The starting design is a 67-residue helical minibinder, modelled with its first two helices lying across the β-strands of its target, the chromophore lyase CpcS/CpeS from Spirulina. All structures and binding outcomes here are computed, not measured.

Target sequence: MDIQTFLTQCAGKWFAQRTTYQLIDNQSESSKSELVIEGLAPDAAPVQALCAEGNVTEDQVWAGLAIHWDNHVDWGQTPEKGSTTLALAATEPHAPQGQLLRAGLGVGRYVLAADESLLLTVDQGERTYEERIWFASENLRFRTVTITEGNAVAQTAFYSEIRRMQD

Starting design: SDEESILSFKLSIEYLRKNIGNPFVFEKSKIVPVFKDIQALDFAKDNKSPEVEKIKKQFKELLEIYN

On binder helix 1, D2 and E4 form salt bridges with target K32 and R164, while S8 and Y15 hydrogen-bond to target S160 and W134. The connecting loop rests F24 near target D115. Helix 2 pairs K28 with that same aspartate and lays I31, V34 and F35 against target F158. Each round starts from the best design so far, and its swaps carry forward only if predicted binding improves.

Round 1 makes K28R and D37Y on helix 2, where K28 pairs with target D115 and D37 leans on target Y21. Together the swaps shift predicted binding very favorably, and both are kept. R28 retains the salt bridge, hydrogen-bonds to the backbone of target D115 and lies against target W134, while Y37 has no lasting contact. The binder also repositions, and S8 gains a hydrogen bond to target Q17. Arginine's flat, charged tip plausibly suits an aspartate beside an aromatic ring, though neither swap is tested alone.

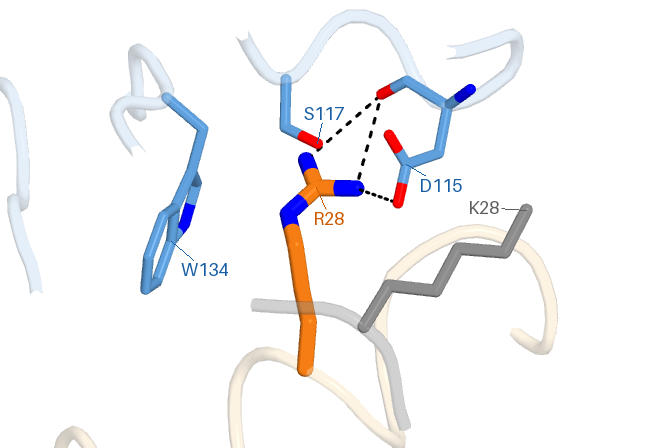
K28R near target D115 and W134, with the old binder laid onto the new pose, the old side chain gray, the new one orange and target residues blue. Each close-up shows one of several predicted models, with close polar atoms joined by dashes; the text counts only contacts that most of the models share.

Round 2 tries F9M and Y15F on helix 1. F9 grazes target Q17, while Y15 hydrogen-bonds to target W134 and rests on target A136 and F142. One would expect this variant to bind far more weakly than the best design so far. The new phenylalanine keeps the packing but lacks the hydroxyl for the hydrogen bond, and M9 loses touch with the target. That hydroxyl may help anchor the helix, although F9M could share the blame.

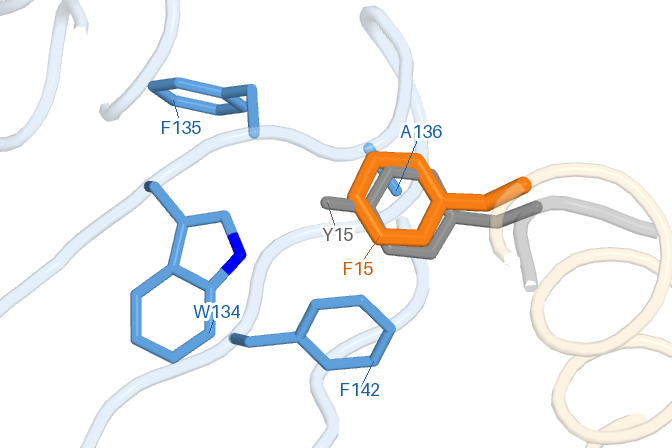
Y15F beside target W134, A136 and F142.

Round 3 introduces L7M and L11P on helix 1, where L7 sits against target I162 and L11 brushes target L140 and I162. The predicted binding verdict: greatly worsened. No reliable placement of the binder emerges. Proline lacks the backbone NH that a helix needs, so a distorted helix 1 is a likely explanation.

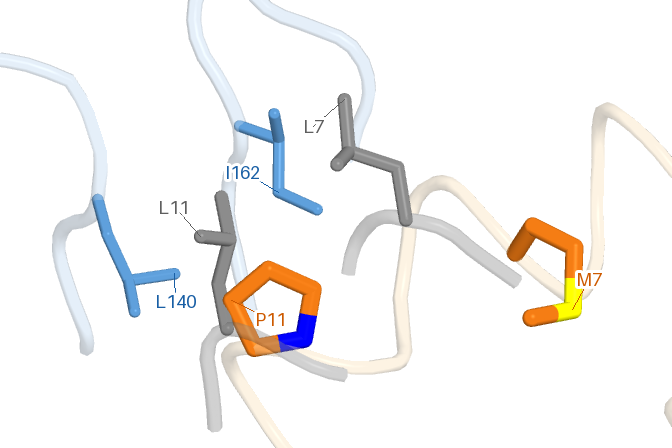
L11P and L7M near target L140 and I162.

Round 4 pairs S8Y with F43W. S8 hydrogen-bonds to target Q17 and S160 and touches target I162, while F43, on helix 2, just reaches target K32. Placed in the best design so far, the swaps shift predicted binding very unfavorably. The binder's position becomes too uncertain to assign contacts. Tyrosine may simply be too large for the space serine occupies.

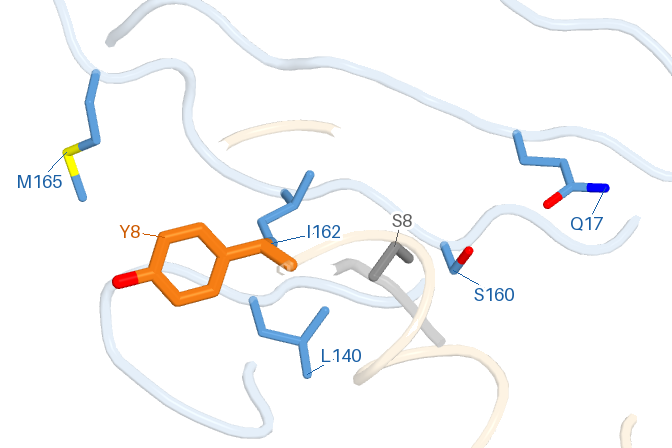
S8Y among target Q17, L140, S160 and I162.

Round 5 tests F24K in the loop and Q58E on helix 3. F24 lies on target A114 and D115, and Q58 has no regular partner on the target. The variant is expected to bind about as tightly as the best design so far. K24 only skims target D115, and E58 stays out of contact, suggesting that the loop's aromatic packing contributes little in this pose.

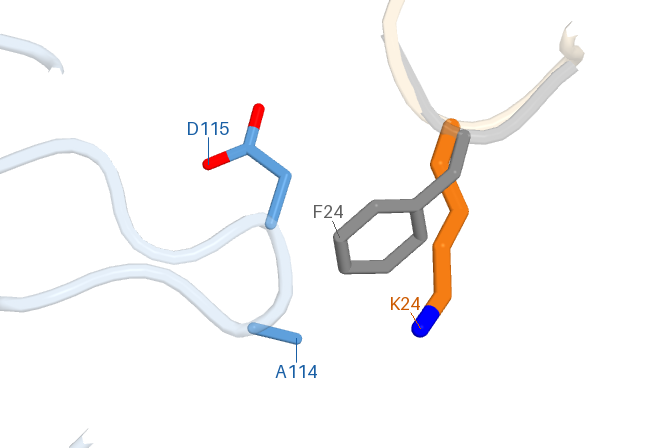
F24K beside target A114 and D115.

Round 6 makes Y15K and R28F. Both old residues engage target W134, with Y15 also covering target A136 and F142 and R28 pairing with target D115. The computed verdict on binding is much worse, and no dependable pose is found. The swaps put a charge where a ring met nonpolar surface and remove the charge that met an aspartate, so either could be responsible.

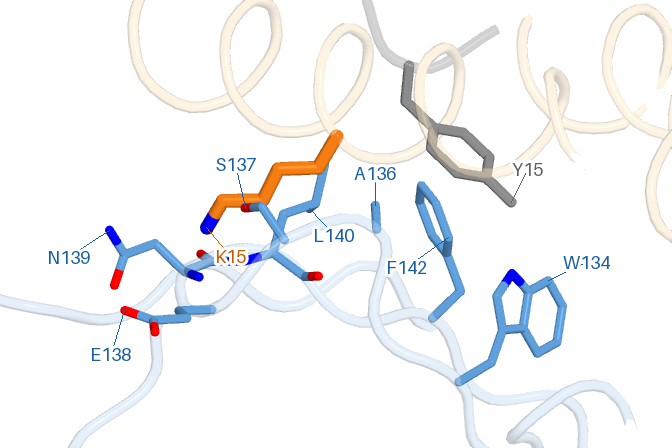
Y15K near target W134, A136 and F142, with the variant laid onto the earlier design's pose.

Round 7 combines Y15L with K36V. Y15 bonds to target W134, while K36, on helix 2, hydrogen-bonds to target Q17 and S160 and runs along target F158. The pair moves predicted binding sharply downward. L15 touches target A136 and L140, and V36 still meets target F158, but the hydrogen bonds at both positions are gone. Nonpolar packing alone seems a poor substitute for them.

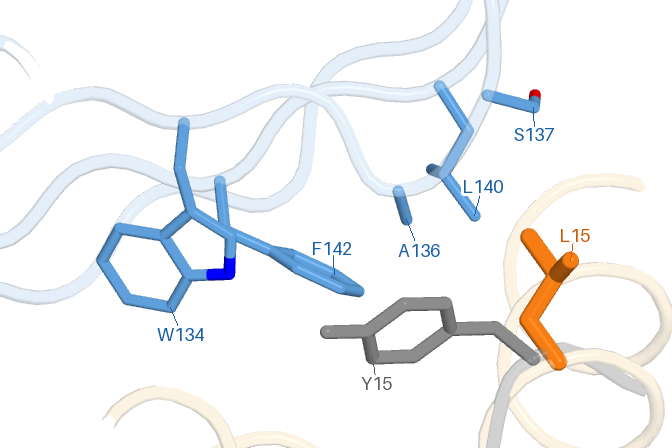
Y15L among target W134, A136, L140 and F142.

Round 8 tries E4W and I38L. E4 pairs with target R164 and touches target F15 and I162, while I38, on helix 2, lightly meets target T19 and S30. One would expect far weaker binding than with the best design so far. W4 lies against the same neighbors without the salt bridge, L38 falls out of contact, and the binder shifts, losing the bridge from D2 to target K32. Lost charge pairing at the start of helix 1 may contribute, as may tryptophan's bulk.

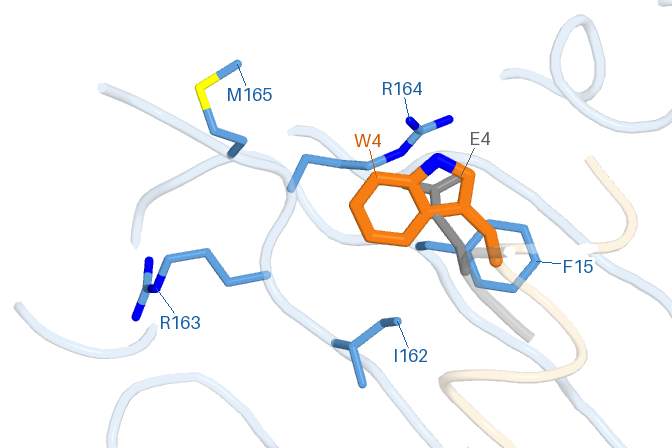
E4W beside target F15, I162 and R164.

Round 9 makes P33A and D46K on helix 2. P33 has no lasting target contact, and D46 grazes target W75. The predicted binding verdict: improved, so both swaps join K28R and D37Y. A33 also stays out of contact, and K46 only brushes target D74, so the contacts explain little. Removing a proline may steady the helix, and lysine may suit the nearby negative charge.

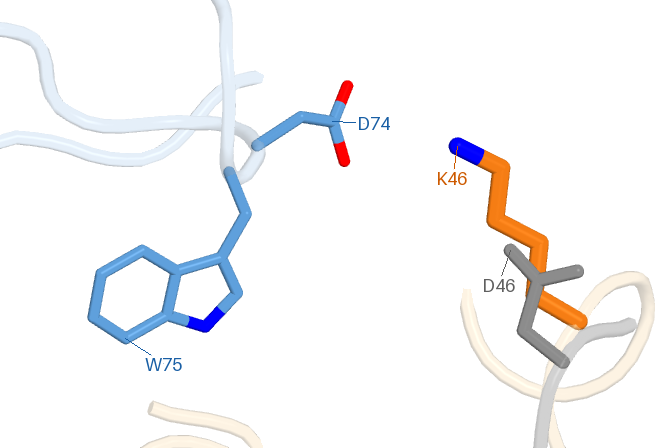
D46K near target D74 and W75.

Round 10 tests R28Q and V32I on helix 2. R28 holds target D115 and W134, and binder V32 nestles among target W134, F142 and F158. In the best design so far, these swaps shift predicted binding unfavorably. Q28 hydrogen-bonds to target D115 without a salt bridge, I32 keeps valine's partners, and Y15 loses its hold on target W134 and F142. The missing charge may matter, or the larger residue at 32 may crowd Y15.

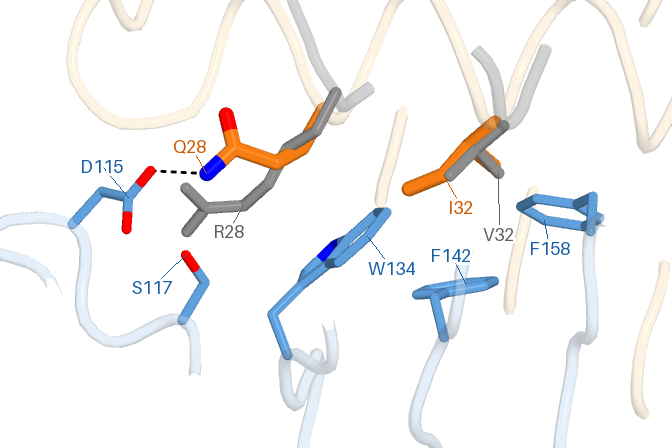
R28Q and V32I with target D115, W134, F142 and F158.

Round 11 introduces S12L and Q39M. On helix 1, S12 skims target L140 and F142, and on helix 2, Q39 hydrogen-bonds to target T19 and the backbone of target Q17. This variant is expected to bind much more weakly. L12 presses on target L140, F142 and S160, and M39 spreads over target Q17, R18, T19 and F158. However, the hydrogen bonds of binder positions 39 and 15 disappear, and the added packing apparently fails to repay that loss.

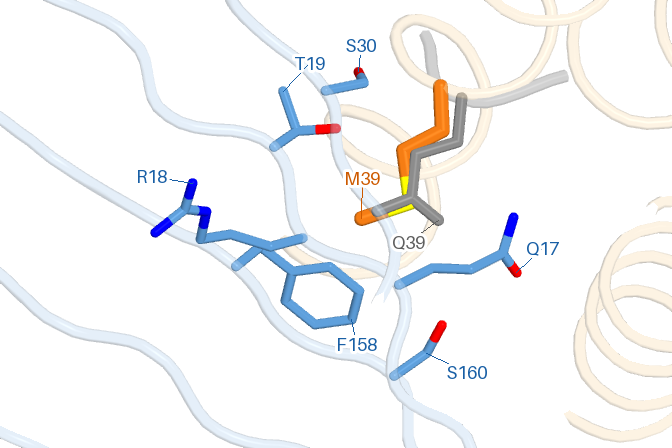
Q39M beside target Q17, R18, T19 and F158.

Round 12 makes R28T and V32M, again replacing the partner of target D115 and the valine among target W134, F142 and F158. The computed verdict is that binding worsens. T28 touches target W134 but no longer reaches the aspartate, M32 loses target F158, and Y15 again parts from target W134 and F142. As in round 10, lost charge and added bulk are both plausible causes.

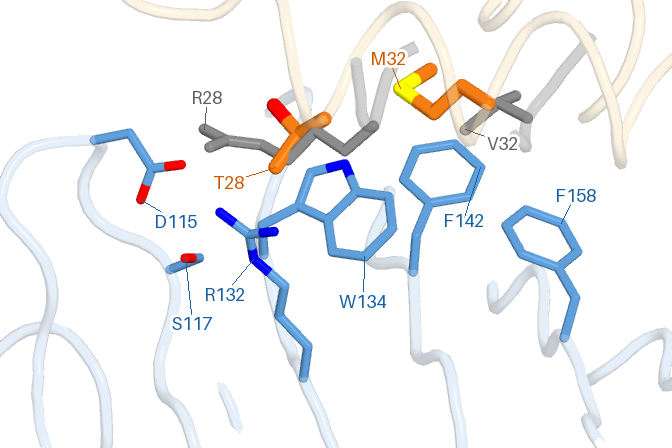
R28T and V32M with target D115, W134, F142 and F158.

Round 13 pairs S1A with K36R. S1, at the binder's tip, just reaches target F15, and K36 bonds to target Q17 and S160. The swaps leave predicted binding about where it was. A1 settles on target F15, and R36 reproduces lysine's hydrogen bonds and packing, so either long hydrogen-bond donor appears to serve.

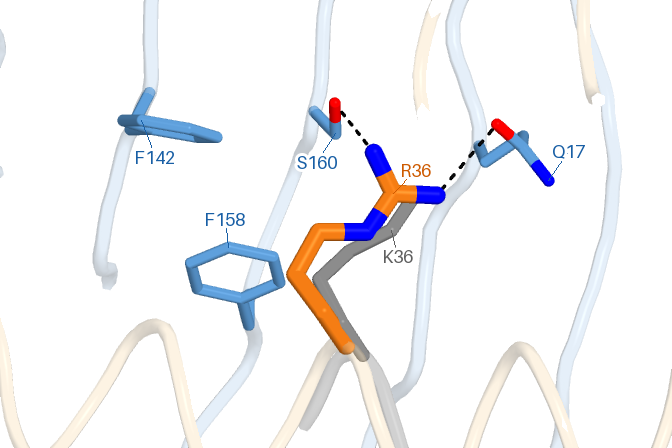
K36R among target Q17, F158 and S160.

Round 14 tries E4Q and L11W. E4 touches target F15 and pairs with target R164, while L11 brushes target L140 and I162. One would expect binding about as tight as in the best design so far. Q4 gives up the salt bridge but lies on target F15 and I162, and W11 covers target N139, L140 and I162. Either the bridge is dispensable or the new packing offsets its loss.

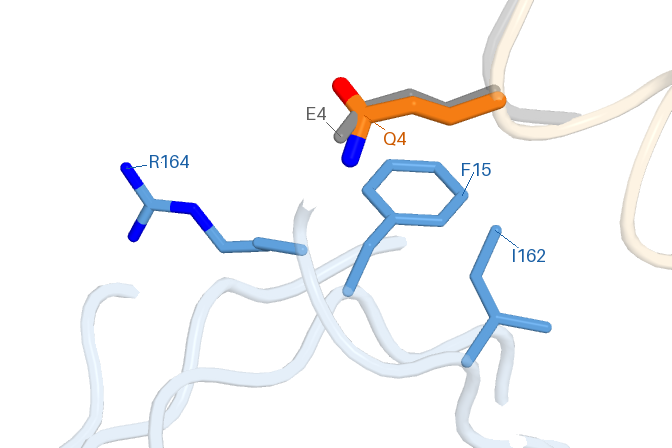
E4Q beside target F15, I162 and R164.

Round 15 repeats E4Q, now with I31N on helix 2. E4 is the partner of target R164, and I31 lightly touches target T144 and F158. The predicted binding verdict: worsened. Q4 stays on target F15, N31 has no lasting contact, D2 loses target K32 and Q39 loses target Q17. Comparison with round 14 suggests that position 31 prefers a nonpolar side chain, unless W11 was masking a cost of E4Q.

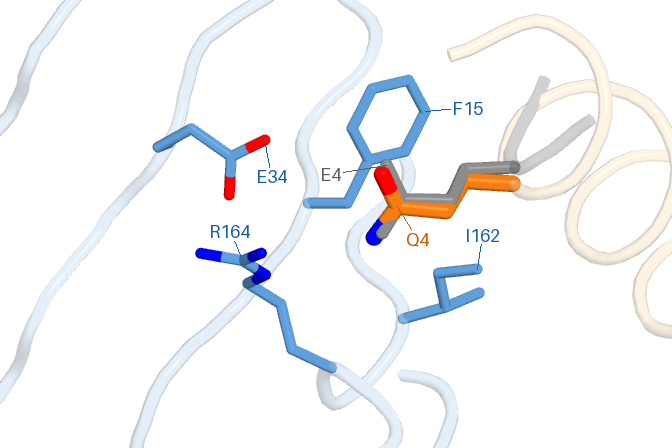
E4Q with target F15, E34, I162 and R164.

Round 16 combines Y15L with F43L. Y15 bonds to target W134 and rests on target A136 and F142, while F43 grazes target K32. These swaps shift modelled binding unfavorably. L15 keeps the packing without the hydrogen bond, L43 loses contact, and binder V32 slips off target W134. The result again points to tyrosine's hydroxyl, though a second swap clouds the inference.

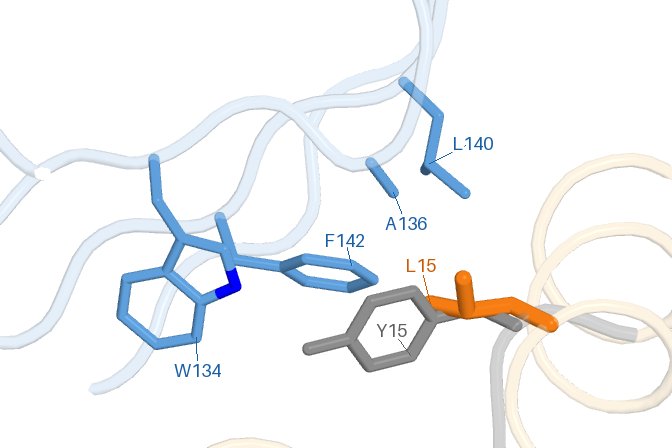
Y15L beside target W134, A136 and F142.

Round 17 makes R28K and Y37Q. R28 grips target D115 and W134, whereas Y37 has no regular target partner. The variant is expected to bind far more weakly than the best design so far. The pose shifts, and K28 only skims target D115 and R132, although Q37 touches target Y21 and hydrogen-bonds to target T156. This roughly mirrors round 1. Positive charge alone may be insufficient at 28, or the residue at 37 may influence which pose forms.

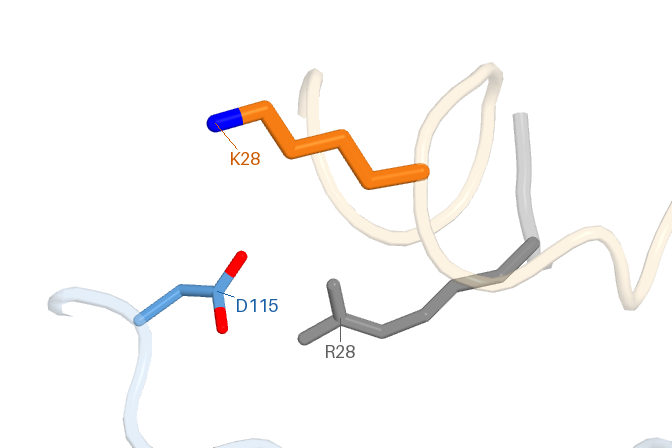
R28K near target D115, with the old binder laid onto the new pose.

Round 18 tests S8Q and F9T. S8 hydrogen-bonds to target Q17 and S160, and F9 brushes the same glutamine. The modelled verdict is weaker binding. Q8 finds hydrogen bonds to target S160 and the backbone of target F15, but T9 loses contact, K36 loses its bond to target Q17 and D2 loses its salt bridge. A longer side chain at 8 may disturb the polar network that serine shares with K36.

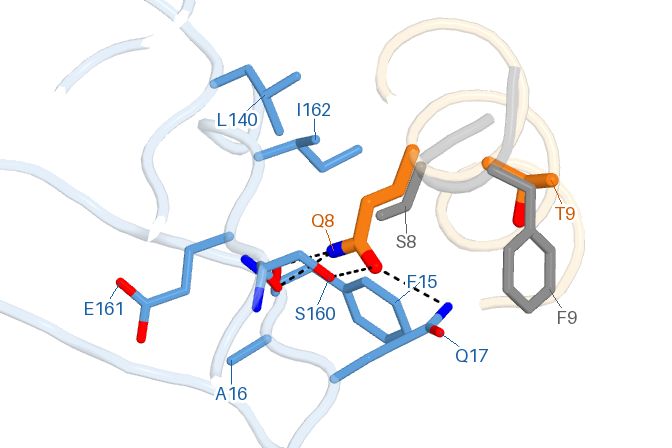
S8Q and F9T near target F15, Q17, S160 and I162.

Round 19 introduces K36L and Q39R. K36 bonds to target Q17 and S160, and Q39 to target T19 and the backbone of target Q17. Together they leave predicted binding essentially unchanged. L36 keeps only the packing against target F158, while R39 preserves glutamine's hydrogen bonds and adds others to target S160 and the backbone of target F158. Arginine appears to take over lysine's polar role from one helical turn away.

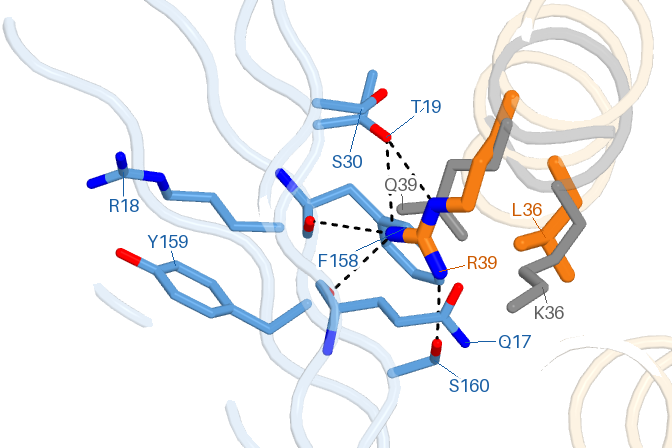
Q39R and K36L with target Q17, T19, F158 and S160.

The best design overall carries K28R, P33A, D37Y and D46K. Its interface is modelled with confidence, and it is predicted to bind far better than the starting design.

Final design: SDEESILSFKLSIEYLRKNIGNPFVFERSKIVAVFKYIQALDFAKKNKSPEVEKIKKQFKELLEIYN

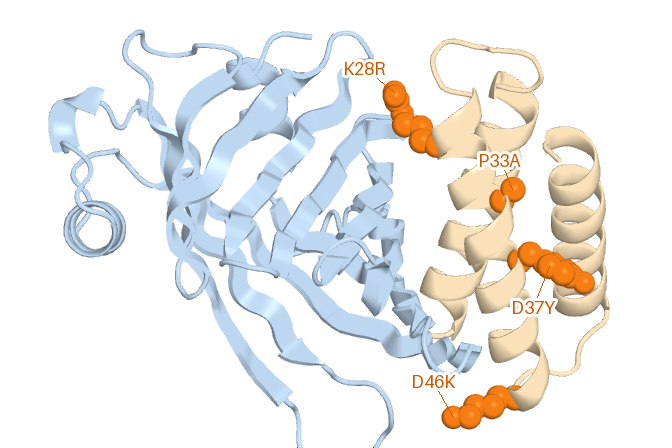
The whole final complex, with the target pale blue, the binder pale orange and side chains that differ from the start as orange spheres.

Because the swaps come in pairs, the preferences of single positions remain inferences. The predictions favor a binder that covers target W134, F142 and F158 and surrounds that aromatic patch with well-placed polar contacts. On helix 1, this means a small serine at 8 for target Q17 and S160, and a tyrosine at 15 that both packs and bonds to target W134. D2 and E4 supply salt bridges at the edge, though E4Q is tolerated alongside L11W. On helix 2, it means arginine at 28 for target D115, accompanied by Y37, a compact valine at 32, and long hydrogen-bond donors at 36 or 39 that reach target Q17, T19 and S160. A33 and K46 are favored together, while positions 1, 24 and 58 appear tolerant.

The predictions disfavor proline within the contacting helices, larger side chains at 8 or 32, replacing Y15 or R28, and trading a hydrogen bond for nonpolar packing unless a neighbor can take over the bond.